Reshaping a minibinder against dUTP diphosphatase

An arginine on a loop of the target, dUTP diphosphatase from a Chloroflexota bacterium, is the landmark of this binding site. Its side chain offers a positive charge, hydrogen bond donors and a flat face for packing, amid a largely polar surface.

Target sequence: MQHKINIAKLHEEAIVPRKQTELATGFDLHACLNVDSITISTSPQLIPTGIAIEIPYGLDVQIRPRSGLTAKGIIAGYGTIDADYRGELFVTLYCLESLKEYTIENHDRIAQLIISKTAPINWEIVNSLDKTSRGNKGHGSTGRK

Starting binder, 93 residues: MSKKMSKEELKSLLRFFRILRKLAKNFEEDGIDYSEDVEEIKKKYREKLEEEYGISKMPDPELKRYFYEMMDKPYTSAQIQIAIEIAEKRLKE

Here is the predicted structure of the unmutated complex.
């Protein structure tokens, strides 16, 4: 079953997110700049995409990094898009210290949208949890001086 | 030659060529179809350059040919790169 998400182009040059292949999980987000390029650094910067979306009930849309950029030391901050948000989508980008700077060209693919179904749940408050073989391991050991 | 393209005309033309080159390269590398986006961008730049700068009377016949040919048919990223290099050279003159 195919879901429909309304998308608005807030700038005429904005590029609609598309999958790289039929089997790709994510939809590429493109920078939509008023200039030919921007230099990002180790301080996080908001990069405009020129698009806004209308998320229907039951869908979750996340901004996720592209692995090719991450491998170069360019990090995209994770972004949950609230279902009632109608503003422009921005991608937070920054460089690792080992890279220091990177130039983003206009319309570069800078992140991706991952779309999933939400899971409706009700919490059940209990006094104890069933034991498992793993238990609650993860507590650190005490060290000696 | 009595008249050259202005720096503003050249910068607008370069912006147009660079957008098309980027999308052409993405199609060539990954098969992504940007036809709808490309047609909207072509329409914007045709209107802008013809209305604001008189591109139909553009004094540079080589760049004029590239601009109008790209309106009618797709070009490869390599072909668009040639036009970019010509426009960049003009901008330095």
């Amino acid at each position: 079953m195919q879901h429909k998400i309304n998308i608005a182009k807030l700038h005429e040059e904005a590029i609609v997110p598309r999958k790289q292949t039929e089997l790709a999980t994510g939809f590429d987000l493109h920078a939509c700049l008023n200039v030919d390029s921007i230099t990002i650094s180790t301080s996080p910067q908001l990069i405009p995409t020129g698009i806004a979306i209308e998320i229907p009930y039951g869908l979750d849309v996340q901004i996720r990094p592209r692995s090719g950029l991450t491998a170069k030391g360019i990090i995209a901050g994770y972004g949950t898009i609230d279902a009632d948000y109608r503003g422009e989508l921005f991608v937070t980008l920054y460089c690792l210290e080992s890279l220091k700077e990177y130039t983003i060209e206009n319309h570069d693919r800078i992140a991706q949208l991952i779309i999933s179904k939400t899971a409706p749940i009700n919490w059940e408050i209990v006094n104890s949890l069933d034991k498992t073989s793993r238990g609650n391991k993860g507590h650190g050991s005490t060290g000696r001086k | 030659m009595s008249k050259k393209m202005s720096k503003e005309e050249l910068k607008s033309l370069l912006r147009f060529f660079r957008i098309l080159r980027k999308l052409a390269k993405n199609f060539e590398e990954d098969g992504i179809d940007y036809s709808e986006d490309v047609e909207e961008i072509k329409k914007k730049y045709r209107e802008k350059l013809e209305e604001e700068y008189g591109i139909s009377k553009m004094p540079d016949p080589e760049l004029k040919r590239y601009f109008y040919e790209m309106m009618d048919k797709p070009y490869t990223s390599a072909q668009i790169q040639i036009a970019i290099e010509i426009a960049e050279k003009r901008l330095k003159e």

All structures and effects described here come from computational prediction, and none has been confirmed by experiment.

The binder meets the target through its first two helices and the loop between them. Helix 1 runs from target E13 and D36 toward the landmark arginine, R109. The loop lies against target R18 and its neighbours, and helix 2 returns past target I15, K9 and E12. Every replacement is made in the binder, and each mutant is compared with the template, the best design up to that point.

1. E36Q+K44R alters two residues of helix 2: E36 only grazes target R18, while K44 rests against target E12 and forms a salt bridge with E13. Relative to the template, the pair is predicted to be about neutral for binding. Q36 stays marginal, and R44 bridges to target E12 instead. Exchanging one acidic partner for another plausibly changes little. The starting design remains the template.

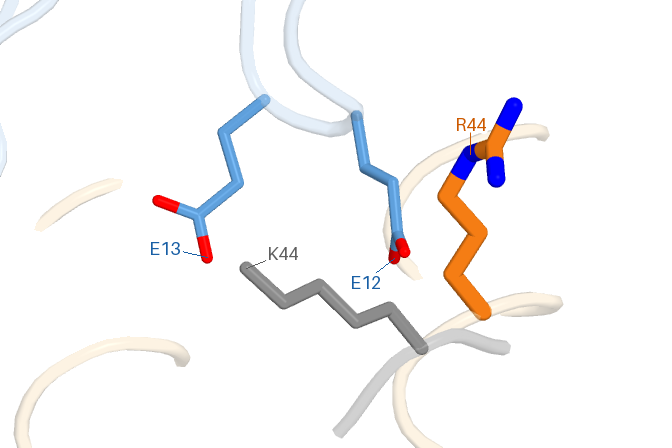
K44R beside target E12 and E13, with the old side chain gray, the new one orange and target residues blue. In every panel, a dashed line is a polar contact in that particular model; the text counts only contacts that most of the models share.

2. N26Y+Q81K replaces N26 of helix 1, which touches and hydrogen bonds to target R109, and Q81 of helix 4, which has no lasting target contact. This mutant is predicted to outperform the template, and takes its place. Y26 lies against target H30 and R109 and hydrogen bonds to the backbone of H107 and R109. A broad ring with a polar tip probably suits this patch, although its effect is not separated from that of Q81K.

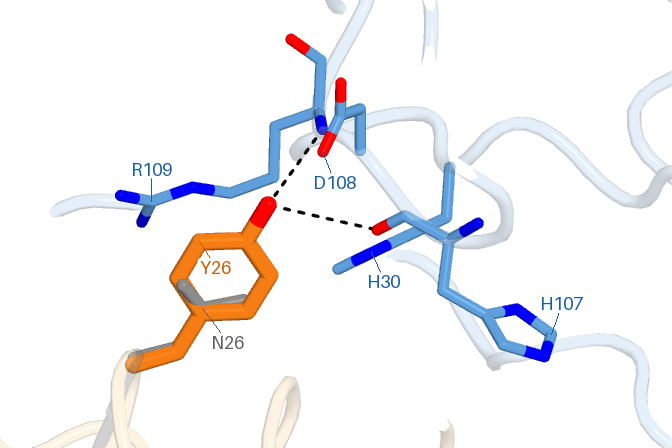
N26Y with target H30, H107, D108 and R109.

3. I32T changes a loop residue that leans on target R18. As a variant of the template, it is a stronger predicted binder, and it is carried forward. T32 hydrogen bonds to target R109, as binder Y34 now does too. Binder Y26 gains contact with target D108, while hydrogen bonds from binder Y26 and D33 to target H107 and R18, respectively, disappear. The small hydroxyl side chain seems to help organise polar partners around the landmark arginine.

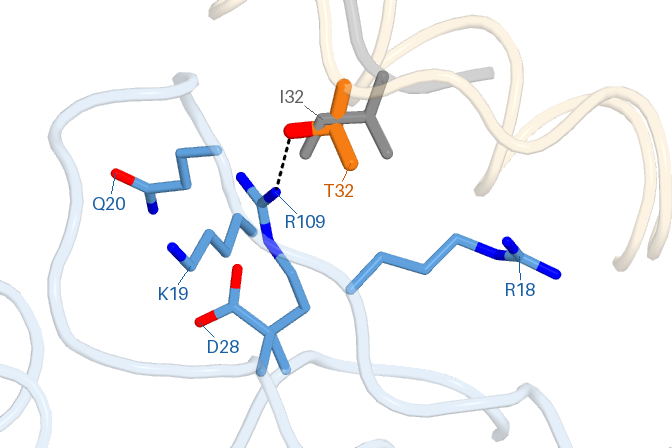
I32T with target R18, K19, Q20, D28 and R109.

4. E40N+P74D replaces E40 of helix 2, salt bridged to target K9, and P74, a loop residue without a steady target partner. The computed binding call is essentially no change, so the template stays. N40 hardly reaches target K9, and D74 makes no stable contact. The lost bridge may be worth little, as is common when water competes for surface charges.

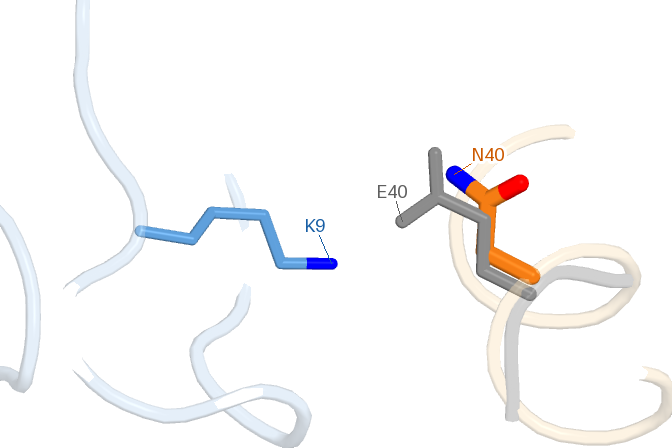
E40N beside target K9.

5. R15Q+E36D involves two salt bridges. R15 of helix 1 lies against and pairs with target E13, also hydrogen bonding to the backbone of target L33, while binder E36 now pairs with target R18. The combination is expected to be strongly detrimental to binding and is dropped. Both new side chains merely brush their former salt bridge partners, and binder R18 stops packing against target D36. Lost charge and shorter reach are likely causes, in unknown proportion.

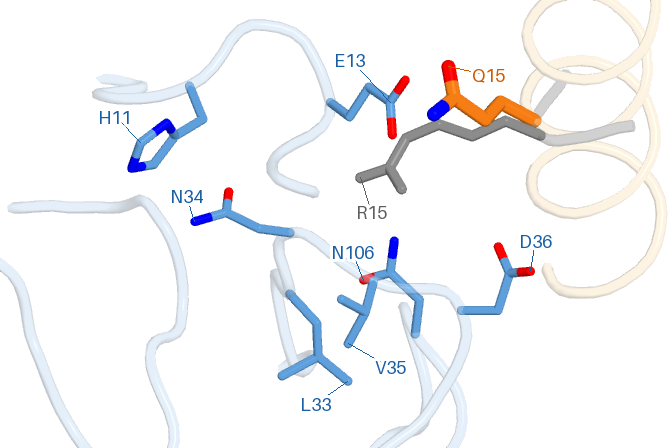
R15Q with the target residues around E13 and L33.

6. D30Y replaces a helix 1 aspartate that touches target Q20 and forms a salt bridge with R109. Set against the template, it underperforms in the prediction and is not kept. Y30 contacts both target residues, but the bridge is gone, as are the hydrogen bonds from binder T32 and Y34 to target R109. Despite new contacts elsewhere, a ring appears to be a poor substitute for the acid in this network.

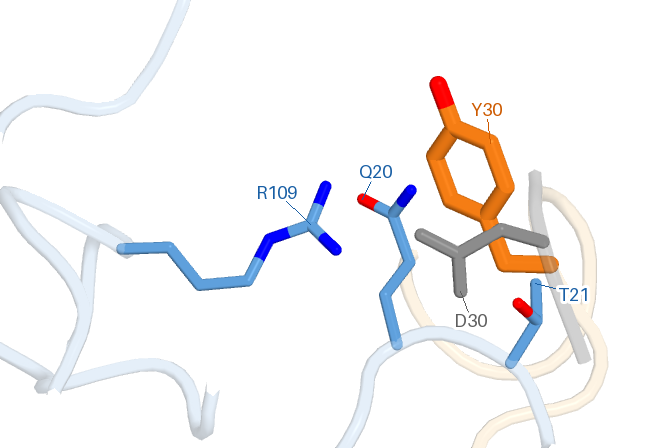
D30Y with target Q20, T21 and R109.

7. E29W+Y45N changes E29 of helix 1, which skims target R109, and Y45 of helix 2, which rests on and hydrogen bonds to target E13. This variant is modelled as a much weaker binder than the template and is discarded. It cannot be placed reliably on the target, so no new contacts explain the result. Either the added bulk or the missing tyrosine could be responsible.

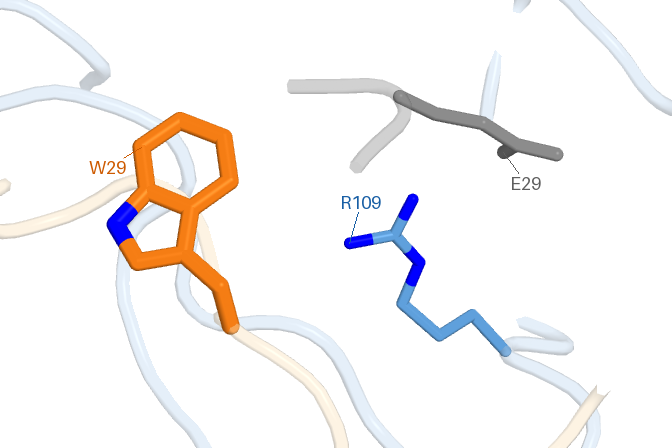
E29W near target R109, with the mutant laid onto the template's pose.

8. Y26R+D30S changes two binder partners of target R109: Y26, which also lies against target H30 and D108, and D30, which also touches target Q20. The predicted binding call is a large loss, and the template holds. R26 hydrogen bonds to the backbone of target H107 but puts a positive charge beside R109, while S30 offers no salt bridge. Adding a like charge while removing an opposite one probably disfavours this patch.

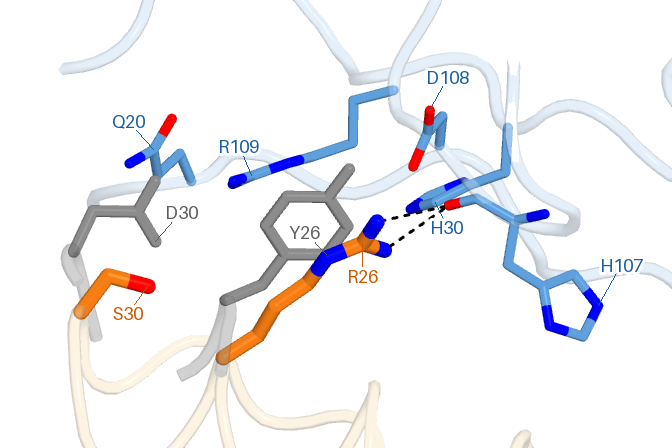
Y26R+D30S with target Q20, H30, H107, D108 and R109.

9. D30E+G31Y lengthens the binder acid that meets target Q20 and R109, and replaces the adjacent loop glycine, which has no regular target contact. The pair is predicted to be highly detrimental to binding and is set aside. No dependable bound arrangement emerges to explain why. Glycine permits backbone shapes that tyrosine resists, so the loop may be distorted, though the longer acid could also fit badly.

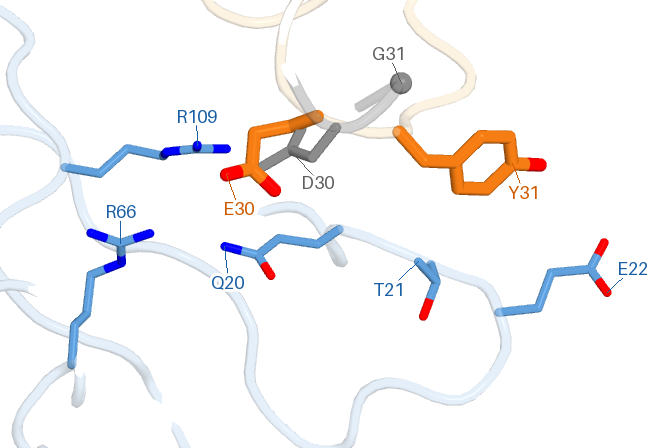
D30E+G31Y laid onto the template's pose, near target Q20, T21, E22, R66 and R109.

10. L23F+Y45R enlarges L23 of helix 1, which sits against target I15, and replaces the binder tyrosine that contacts target E13. The mutant is computed to fall far short of the template, which is retained. Its position on the target is too uncertain to read contacts from. Phenylalanine may crowd the interface, and the loss of binder Y45, shared with mutant 7, is another suspect.

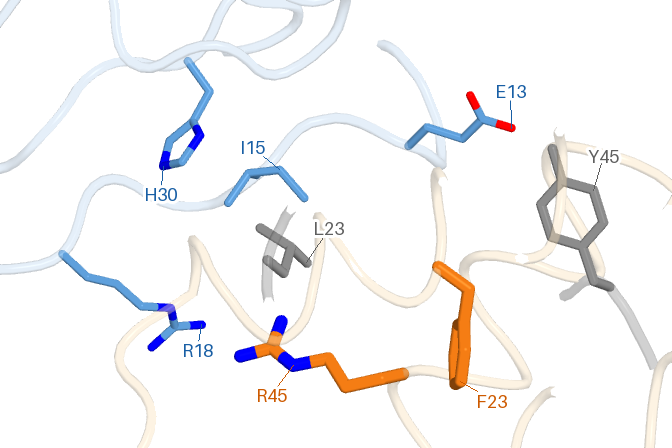
L23F+Y45R laid onto the template's pose, near target E13, I15, R18 and H30.

11. K44L+Y75V replaces K44 of helix 2, now bridging target E12 and E13, and Y75, a loop residue with no persistent target contact. This variant is a stronger predicted binder and becomes the template. L44 keeps the packing against target E12, binder K48 takes up a salt bridge to that glutamate, and binder I41 settles against target E13. Binder R18 loses its packing on target D36. Helix 2 may sit more snugly, but a contribution from Y75V cannot be excluded.

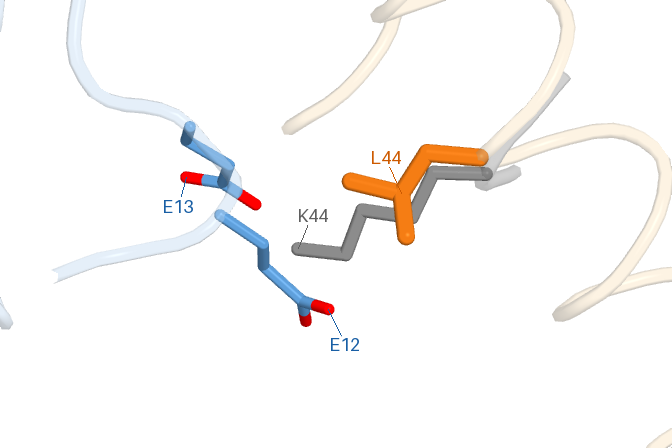
K44L beside target E12 and E13.

12. E40W puts a large ring in place of the helix 2 glutamate paired with target K9. The modelled binding call is no appreciable change, and E40 stays. W40 lies against target K9 and hydrogen bonds to the backbone of target E12. Together with mutant 4, this suggests a tolerant position where different contacts bring no clear advantage.

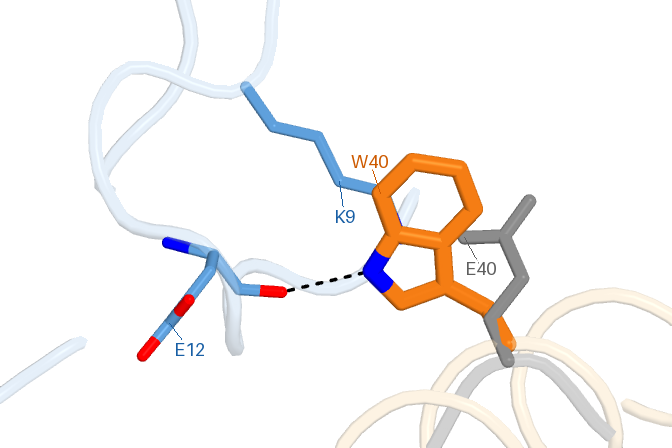
E40W with target K9 and E12.

13. R15E+E40K reverses two binder charges: R15 engages target E13 and the L33 backbone, and E40 pairs with target K9. Relative to the template, this is expected to be detrimental to binding, and it is not adopted. E15 has no steady partner, K40 scarcely meets target K9, and binder I19 and Y45 lose hold of target E13. Repulsion from that glutamate is a plausible cause, given the tolerance at binder position 40, but neither reversal is tested alone.

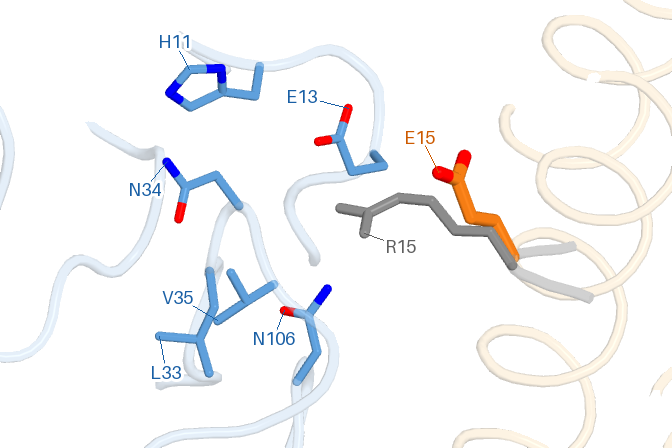
R15E with the target residues around E13 and L33.

14. T32I+D37E reverts the loop threonine that contacts target Q20 and R109. It also lengthens D37 of helix 2, which touches target I15, hydrogen bonds to the V16 backbone and bridges to R18. The pair is predicted to underperform the template by a wide margin and is dropped. I32 loses the bond to target R109, E37 keeps the bridge but loses the backbone bond, and binder D30 parts from target Q20. Precise polar geometry seems to matter beyond charge alone.

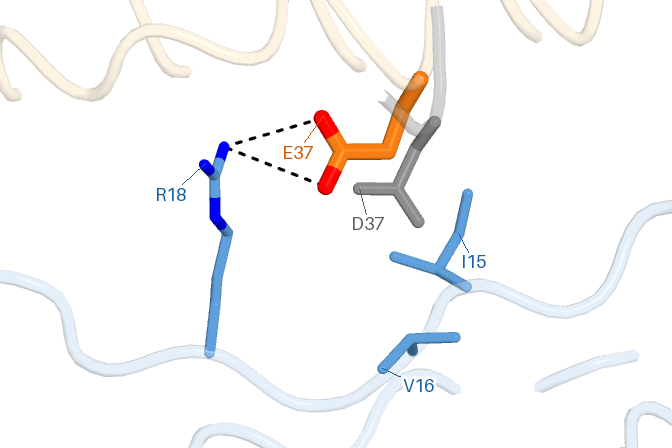
D37E with target I15, V16 and R18.

15. Y34L+L44D changes loop residue Y34, which nestles among target I15, R18 and H30 and hydrogen bonds to H30 and R109, along with binder L44, which rests on target E12. As a variant of the template, it is a far weaker predicted binder and goes no further. L34 retains only the packing against target I15 and R18, while D44 still touches target E12. Both the missing hydrogen bonds and the meeting of two acids could contribute.

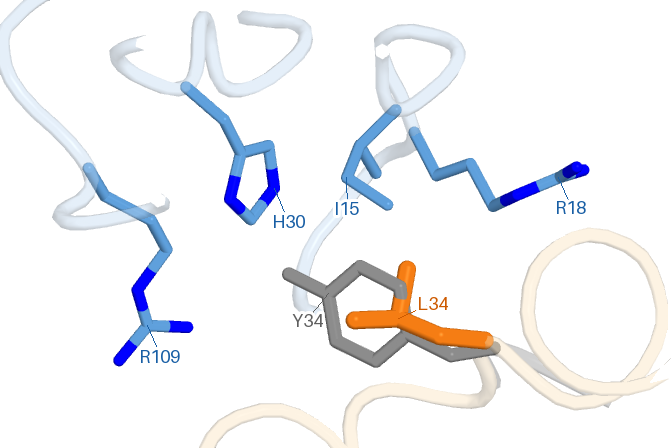
Y34L with target I15, R18, H30 and R109.

16. Y26R, on its own, replaces the helix 1 ring that lies against target H30, D108 and R109 and bonds to the R109 backbone. The computed binding call is a large loss, so Y26 stays. R26 gains a salt bridge to target D108 and a bond to the H107 backbone, but sits close to the positive R109, which loses its hydrogen bond to binder Y34. Even with binder D30 present, repulsion and lost ring packing apparently outweigh the gains.

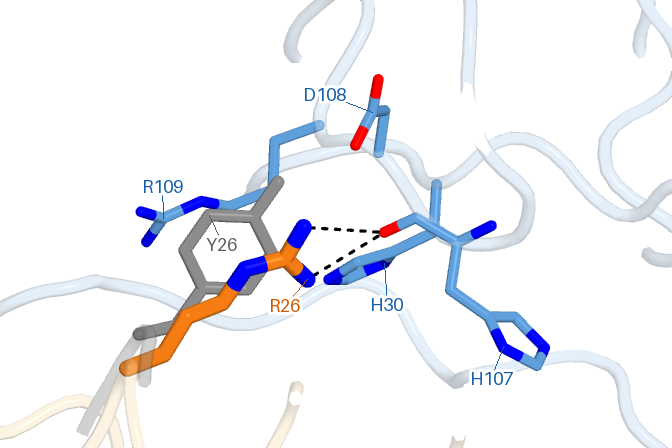
Y26R with target H30, H107, D108 and R109.

17. Y26Q+D37L replaces the same tyrosine and the helix 2 aspartate that engages target I15, V16 and R18. The pair is predicted to be severely detrimental to binding, leaving the template unchanged. Q26 only touches target R109, and L37 only target I15, from which binder L23 and Y34 withdraw. No positive charge is added here, so the likely cost is the missing ring, the missing polar contacts of the aspartate, or both.

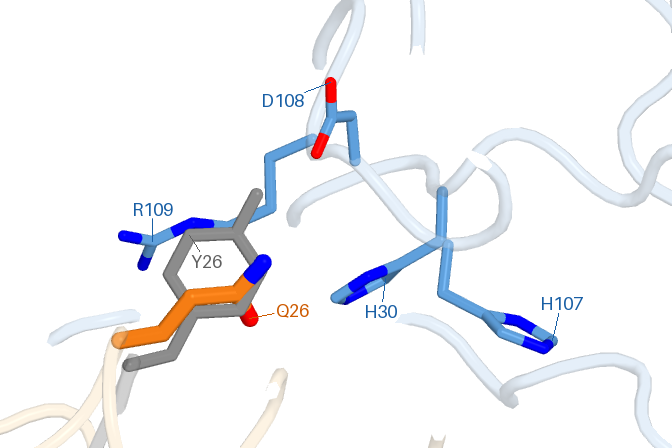
Y26Q with target H30, H107, D108 and R109.

The best design overall is mutant 11, which carries N26Y+I32T+K44L+Y75V+Q81K. It is predicted to bind far better than the starting design, and its interface is modelled with confidence.

Final sequence: MSKKMSKEELKSLLRFFRILRKLAKYFEEDGTDYSEDVEEIKKLYREKLEEEYGISKMPDPELKRYFYEMMDKPVTSAQIKIAIEIAEKRLKE

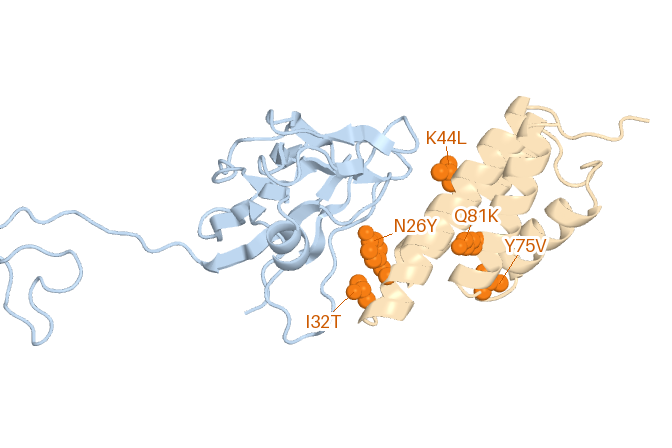
The final complex, with the target pale blue, the binder pale orange and the side chains that differ from the start as orange spheres.

The predictions favour a binder that surrounds target R109 with complementary side chains: a tyrosine at binder position 26 for packing and a backbone hydrogen bond, an aspartate at 30 for the salt bridge, and a threonine at 32 for a further hydrogen bond. Single replacements support each of these. Paired replacements suggest, less directly, keeping binder Y34 in that network, the short acid D37 against target V16 and R18, and binder R15 and Y45 around target E13. Leucine is favoured at binder position 44, at least alongside V75, while position 40 accepts quite different side chains.

The predictions argue against a positive charge beside target R109 and, more tentatively, against acids facing target E12 or E13 and added bulk at binder positions 23, 29 and 31. They also caution against treating aspartate and glutamate as interchangeable, or giving up a well-packed ring for an extra salt bridge.